Student: The target is a YcfA family protein from Methylobacterium: MAPKQRSRKTRDVLSMLAKDGWFVARKGPGDHVQYKHPTKPGKVTVDGGASEIPTGTLHNIYRQAGWEW
The starting antibody Fv, with heavy (HC) and light (LC) chains each numbered sequentially, is: VH: EVQLQQSGADLVKPGASVKLSCTASGFTITEDIIHWVKQRPEQGLEWIGRIDLEEDYIKYDPKFQGKATITTDTSSNTAYLQLSSLTSEDTAVYYCASHSANSSRLKTYWGQGTSVTVSS VL: DIQMTQSPASLSASVGETVTITCRASGNIFYELAWYQQKQGKSPQLLVYSGSFLADGVPSRFSGSGSGTQYSLKINSLQPEDFGSYYCQHDFGKPPTFGGGTKLEIK

Backbone model:
């Protein structure tokens, strides 16, 4: 498989979460937002206050959401 | 079986403080996030703040910073909203509401509301 | 702050009709929008969260839709118990704010 070019923009990640059916379950300190899914286990945490997401953090979000990296 | 029972109506004088209560049954307040909401007939609904005991975190709308203080007593399963330096603009119905952050679906419950009247 | 403009402010309709209520946000709220129903003398109750998810126990004649800055609540085949007030609320990035409300009255 060829490497994928992934957006690190927070707004793009939020759109992907919404389109995959994740909803906001909890809002924590520092603009961190916890997402849950009706049928997928676990949670996804995103820093909603940052305009971009560091690559290591983005990898964690993909793993938490069950997305192929 | 889940209920949020709020304290009774209050008639208070300007400049005083009032402390409103919201007691949960059917769940413990440490499992949910508790919100407070103000409603006035002409101004609609306003979010005051929330408390999340699991994350040890309280957030207020800046408009209520210094006016509102949210506290809890976990032994009585009760959340409180204190309003200070009351003015006629604080005359409203105040609701507490909870939602479960641990469910696969968002569930919310609302208390019945507490009417606060500030009159000279 | 993000401003919510809700329309119409009031609406008269008959049982069996389909009605639509809209909310516009002053900025993108990325589906972080809820709809509440408030019957006279009662507390608000959640109808829709995250733009389109129905809360438990809400009849399927209610539906939410929209994206970006424009969101709608649709009520198909209006029933007598649907009369009351409806509010949208955003919860994105800023303190949550509510729309001004829509009073739904029986014609």
């Amino acid at each position: 498989m060829a490497p994928k070019q992934r957006s690190r923009k927070t707004r793009d990640v939020l759109s992907m979460l919404a389109k995959d059916g994740w909803f906001v379950a909890r809002k924590g300190p520092g603009d961190h937002v916890q997402y849950k899914h009706p049928t997928k286990p676990g949670k996804v945490t995103v820093d909603g206050g940052a305009s971009e997401i560091p690559t290591g953090t983005l990898h964690n979000i993909y793993r938490q959401a069950g997305w192929e990296w | 079986e889940v209920q949020l029972q709020q304290s009774g109506a209050d008639l208070v004088k300007p400049g005083a403080s009032v402390k409103l209560s919201c007691t949960a049954s059917g769940f413990t307040i440490t499992e949910d996030i508790i919100h407070w909401v103000k409603q006035r007939p002409e101004q609609g609904l306003e979010w005051i703040g929330r408390i999340d005991l699991e994350e040890d975190y309280i957030k207020y709308d800046p408009k209520f910073q210094g006016k509102a203080t949210i506290t809890t007593d976990t032994s009585s399963n009760t959340a409180y909203l204190q309003l200070s330096s009351l003015t006629s603009e604080d005359t409203a119905v105040y609701y507490c509401a909870s939602h479960s952050a641990n469910s696969s679906r968002l569930k919310t419950y609302w208390g019945q509301g507490t009417s606060v009247t500030v009159s000279s | 702050d993000i401003q919510m403009t809700q329309s119409p402010a009031s609406l008269s309709a008959s049982v069996g009709e389909t009605v639509t209520i809209t909310c516009r946000a002053s900025g993108n709220i990325f589906y972080e929008l809820a709809w509440y129903q408030q019957k006279q003398g009662k507390s608000p109750q959640l109808l829709v969260y995250s733009g389109s998810f129905l809360a438990d126990g809400v009849p399927s004649r209610f539906s939410g839709s929209g994206s970006g800055t424009q969101y709608s609540l649709k009520i198909n085949s209006l029933q007598p118990e649907d009369f009351g007030s409806y509010y949208c609320q955003h919860d994105f990035g800023k303190p949550p704010t509510f729309g001004g409300g829509t009073k739904l009255e029986i014609k």

Tutor: All structures and binding outcomes here are predicted from modeled complexes, not measured.

Student: Is LC Phe30Tyr predicted to bind better, worse or the same as the starting design?

Tutor: About the same. Either ring rests against the target's helical Arg11 and Leu14, and the added hydroxyl brings no apparent gain. The starting design remains our reference.

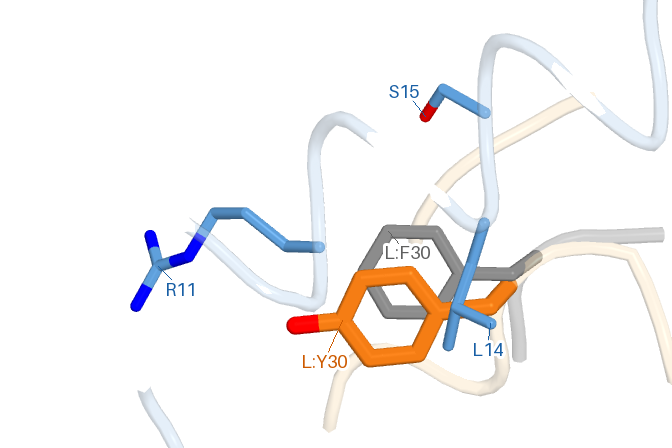
LC Phe30Tyr beside target Arg11, Leu14 and Ser15, with the old side chain gray, the new one orange and target residues blue. Only one of the repeated predictions is pictured each time, with dashes for its possible hydrogen bonds; the description keeps to bonds found in a majority of the models.

Student: Does predicted binding rise after HC Ile33Thr?

Tutor: Yes, sharply. Ile33 in CDR-H1 packs against target Arg26, whereas the smaller threonine only grazes it. HC Glu31 gains a backbone hydrogen bond to Arg26, though HC His99 loses its bond to target Ala25. A small polar neighbor may let the arginine settle better among the binder's acidic residues. This becomes the reference.

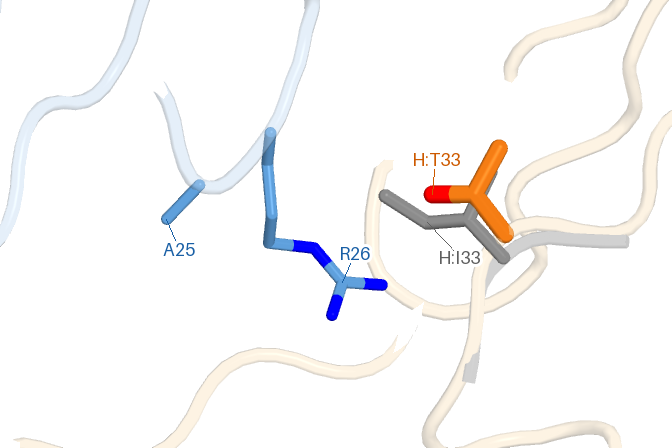
HC Ile33Thr with target Ala25 and Arg26.

Student: Does LC Tyr31His/Asp91Leu improve binding in the model?

Tutor: No, it makes it far worse, with no reliable placement on the target. In the reference, Tyr31 lies against target Ala18, and Asp91 forms a salt bridge and a backbone hydrogen bond with target Lys27. Losing that charge pair is a plausible cause, but this round cannot separate the swaps.

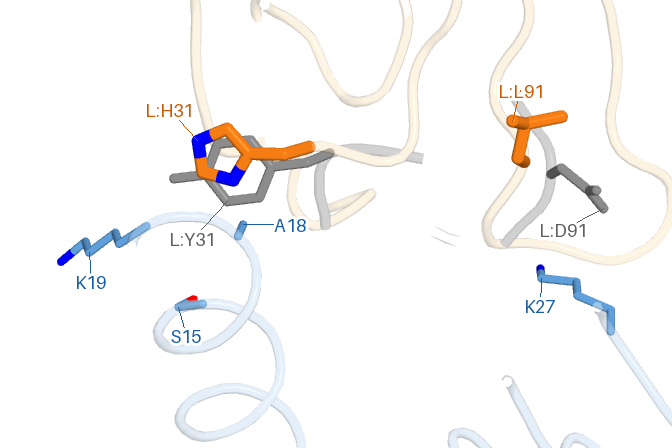
LC Tyr31His/Asp91Leu with target Ser15, Ala18, Lys19 and Lys27.

Student: Is HC Asp52Leu/Tyr57Lys/Ser103Lys/Leu106Phe expected to hold on as well as the reference?

Tutor: No, far less well, and it docks differently. Position 52 loses its salt bridge to target Arg26, and position 57 leaves the target's Gly28–Pro29 loop. Lys103 ends up near target Arg6, like charge against like, while Phe106 meets target Pro3. No single swap can be blamed.

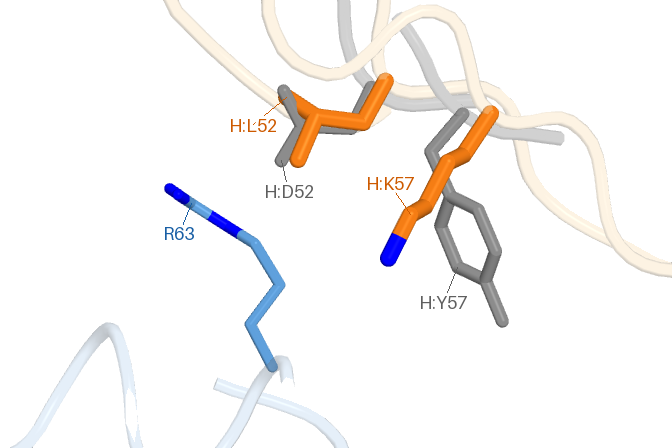
HC Asp52Leu/Tyr57Lys with target Arg63, the old binder superimposed on the new pose.

Student: How does the prediction for HC Asn102Thr/LC Tyr31His compare?

Tutor: Better. Asn102 in CDR-H3 only brushes target Lys36, but Thr102 makes a backbone hydrogen bond to it. His31 keeps the contact with target Ala18, and LC Glu32 gains a hydrogen bond to target Tyr35. The swaps share the credit, and both enter the reference.

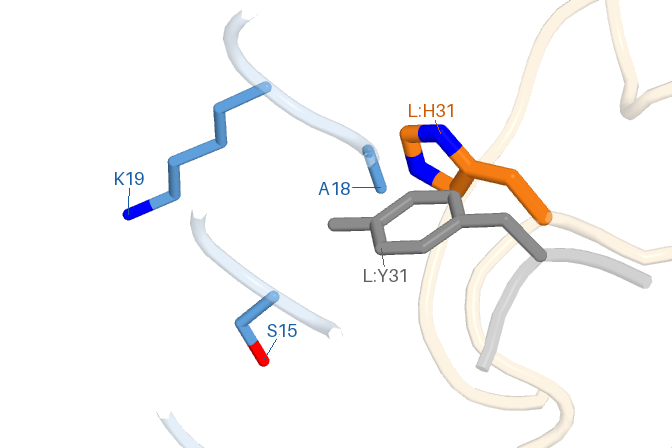
LC Tyr31His with target Ser15, Ala18 and Lys19.

Student: Does computed binding rise with LC Asp91Leu alone?

Tutor: No, it falls steeply. The backbone hydrogen bond to target Lys27 survives, but leucine cannot form the salt bridge. LC Ser50 and Phe53 also lose contacts with target Val24 and Phe23, respectively. This CDR-L3 carboxylate seems to be an anchor, and its loss could explain the earlier setback alongside His31.

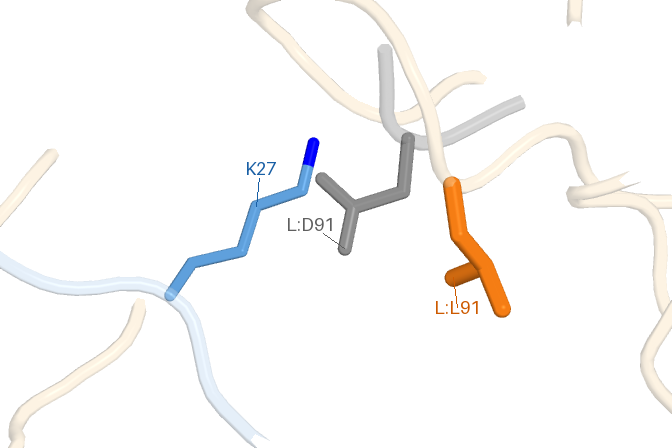
LC Asp91Leu with target Lys27.

Student: Does HC Glu55Leu improve predicted binding?

Tutor: No, it makes it worse. Glu55 in CDR-H2 touches target Pro29. Leucine touches both Pro29 and Arg26, yet HC Glu31 loses its backbone bond to Arg26. Extra nonpolar contact may be a poor trade for an acid near this basic stretch.

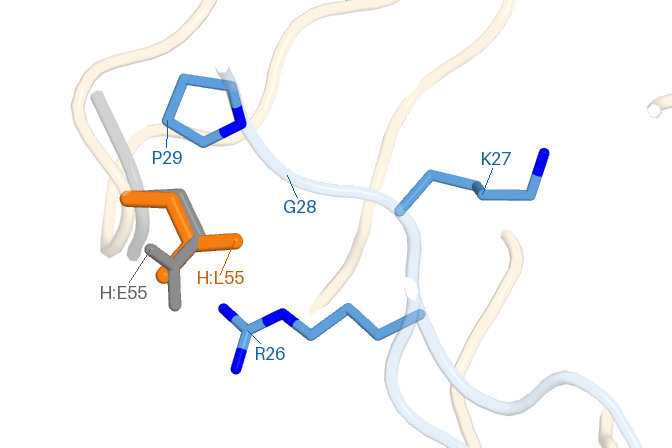
HC Glu55Leu with target Arg26, Lys27, Gly28 and Pro29.

Student: Does the modeled hold survive HC Tyr57Phe/Arg105Lys with LC Glu32Arg/Ser50Phe?

Tutor: No, it is far weaker, and no convincing complex emerges. Arg32 puts a positive charge where glutamate pairs with target Lys27. Phe50 adds bulk where serine fits against target Phe23 and bonds to Val24's backbone. Either could be responsible, though the milder swaps, at the Gly28–Pro29 loop and beside Phe23, are not cleared.

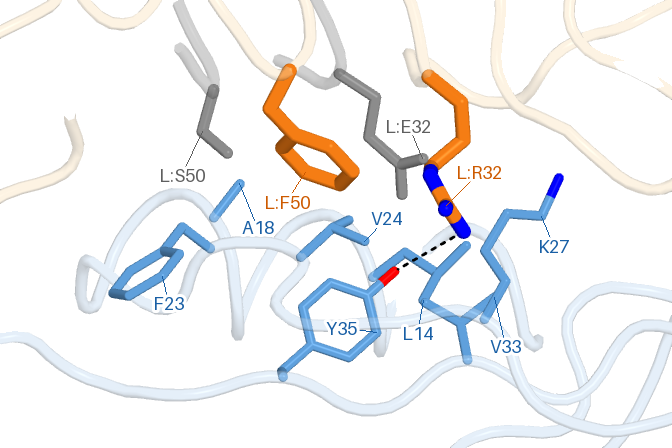
LC Glu32Arg/Ser50Phe with target residues including Phe23, Val24, Lys27 and Tyr35.

Student: Is HC Tyr57Val with LC Phe30Tyr/Glu32Pro/Phe53Tyr predicted to be better, worse or the same?

Tutor: Far worse, again without a dependable pose. Tyr30 is tolerated alone in the starting design, so suspicion falls elsewhere. Valine removes the ring over target Gly28 and Pro29, proline removes the acid facing target Lys27 and may distort CDR-L1, and Tyr53 alters a ring nestled against target Gly21, Phe23 and Pro38.

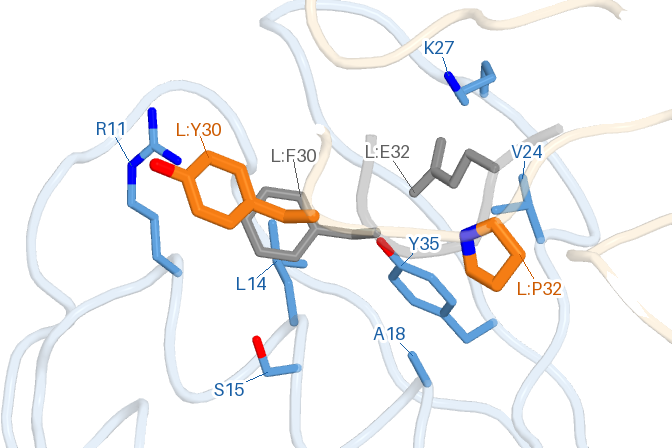
LC Phe30Tyr/Glu32Pro overlaid on the reference pose, with target residues including Arg11, Leu14, Val24 and Lys27.

Student: Does expected binding rise after HC Leu106Val?

Tutor: No, it drops a long way. Leucine lightly skims target Phe23, Val24 and Ala25. Valine packs against Phe23, but HC Thr102 loses its backbone bond to target Lys36. Perhaps the shorter, beta-branched side chain shifts CDR-H3.

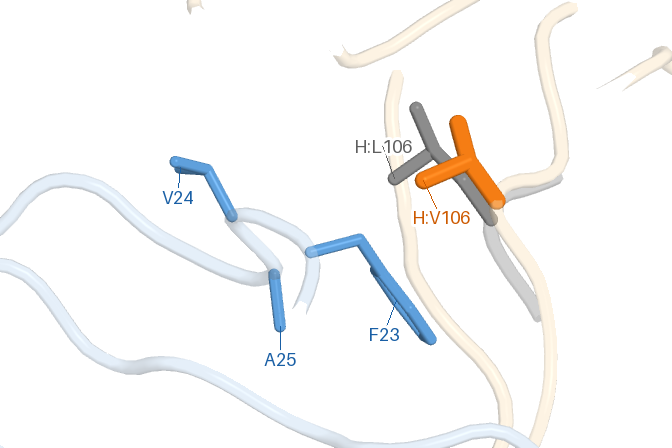
HC Leu106Val with target Phe23, Val24 and Ala25.

Student: Does HC Tyr57Ile/Leu106Phe help in the model?

Tutor: No, binding is far worse and the pose is uncertain. Isoleucine lacks the flat face that tyrosine lays on target Gly28 and Pro29, and phenylalanine may crowd the strand at Phe23. Their effects cannot be separated.

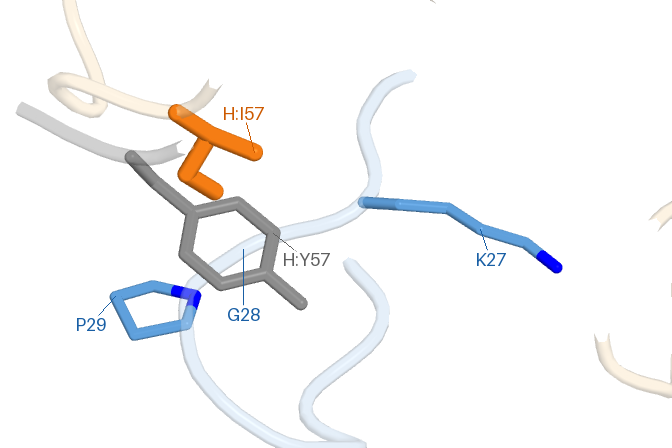
HC Tyr57Ile with target Lys27, Gly28 and Pro29.

Student: Is HC Ser104Gly/LC Glu32Ala predicted to hold on as well?

Tutor: No, much less well. Gly104 loosens the contact with target Pro38. Ala32 gives up the salt bridge to target Lys27 and the hydrogen bond to Tyr35, and scarcely reaches Val24. HC Arg50 now sits close to the like-charged Lys27, and the backbone bond to target Lys36 passes from HC Thr102 to Ala101, suggesting that CDR-H3 moves.

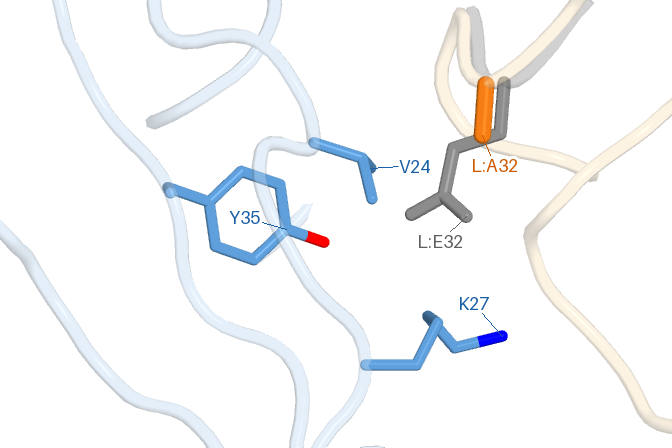
LC Glu32Ala with target Val24, Lys27 and Tyr35.

Student: Where does the prediction put HC Asp32Trp/Tyr57Lys?

Tutor: Far below the reference, in a different pose. Asp32 lies at the edge of target Arg26, while tryptophan finds no lasting partner. Lys57 leaves Gly28 and Pro29 and just brushes target Arg63. Removing an acid and adding a base probably suits this positive patch poorly.

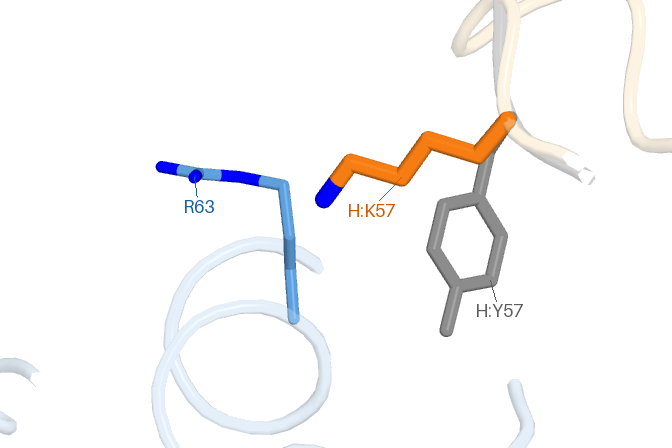
HC Tyr57Lys with target Arg63, the old binder superimposed on the new pose.

Student: Does computed binding rise after HC Asp56Gly/Lys107Ile with LC Glu32Ala/Phe92Leu?

Tutor: Yes, it rises, and all four enter the reference. Positions 56 and 107 have no lasting target contact before or after. Ala32 again sheds the bonds to Lys27 and Tyr35, and HC Arg50 again nears Lys27. Leu92 trades phenylalanine's packing on target Leu14 for light contacts with Leu14, Lys27, Val33 and Tyr35. HC Glu55 gains packing on target Gly28 and a hydrogen bond to Gln34, which may help, but no swap earns individual credit. Glu32 is evidently dispensable in this setting, casting some suspicion on Gly104 in the earlier pair.

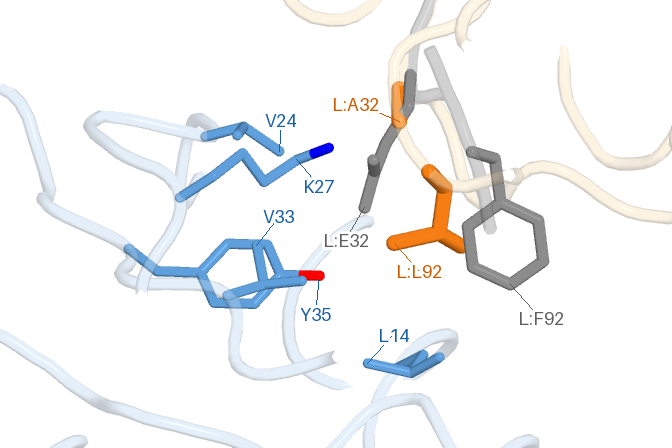
LC Glu32Ala/Phe92Leu with target Leu14, Val24, Lys27, Val33 and Tyr35.

Student: Does LC Phe30Trp improve predicted binding?

Tutor: No, it makes it far worse. Both rings contact target Arg11, Leu14 and Ser15. Elsewhere, HC Glu55 loses its packing on Gly28, while HC Arg50 moves away from Lys27. The larger ring may nudge the binder, but the contacts do not explain so large a drop.

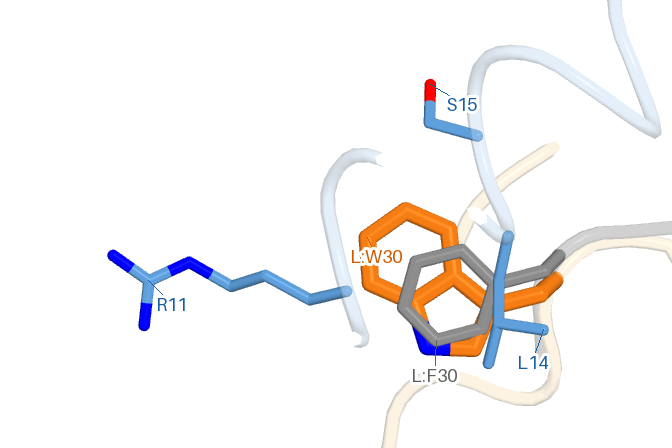
LC Phe30Trp with target Arg11, Leu14 and Ser15.

Student: Which design comes out best overall?

Tutor: The one carrying HC Ile33Thr/Asp56Gly/Asn102Thr/Lys107Ile and LC Tyr31His/Glu32Ala/Phe92Leu. It has a confidently modeled interface and is predicted to bind far better than the start: VH: EVQLQQSGADLVKPGASVKLSCTASGFTITEDTIHWVKQRPEQGLEWIGRIDLEEGYIKYDPKFQGKATITTDTSSNTAYLQLSSLTSEDTAVYYCASHSATSSRLITYWGQGTSVTVSS VL: DIQMTQSPASLSASVGETVTITCRASGNIFHALAWYQQKQGKSPQLLVYSGSFLADGVPSRFSGSGSGTQYSLKINSLQPEDFGSYYCQHDLGKPPTFGGGTKLEIK

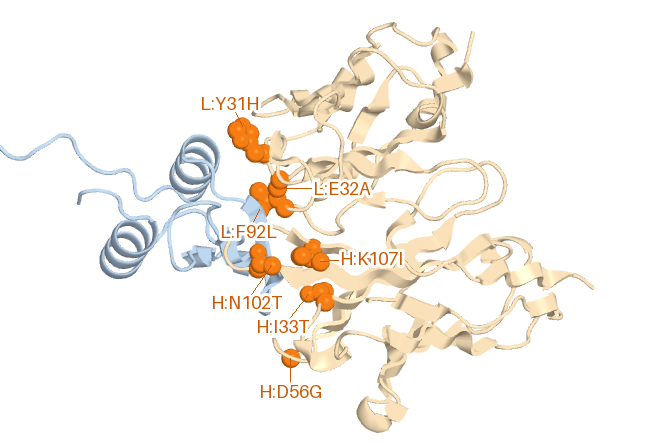
The whole final complex, with the target pale blue, the binder pale orange and side chains that differ from the start as orange spheres.

Student: What does this target want from a binder?

Tutor: The predictions favor acids around its Arg26 and Lys27: HC Asp52 and Glu54 for the arginine, LC Asp91 for the lysine, and HC Glu55 nearby. Small, polar threonine suits HC 33. LC Lys94 supplies a complementary charge for target Asp31.

Around that center, they favor HC Tyr57 over Gly28 and Pro29, although it is never swapped alone, and a ring the size of phenylalanine at LC 30 against the helix. LC Tyr49, Ser50 and Phe53 surround target Phe23. In CDR-H3, Thr102 bonds to Lys36, Ser104 meets Pro38 and Leu106 rests on Ala25.

They disfavor leucine at LC 91 or HC 55, valine at HC 106 and tryptophan at LC 30. New positive charges facing the basic patch also look risky, though that evidence comes only from combined swaps.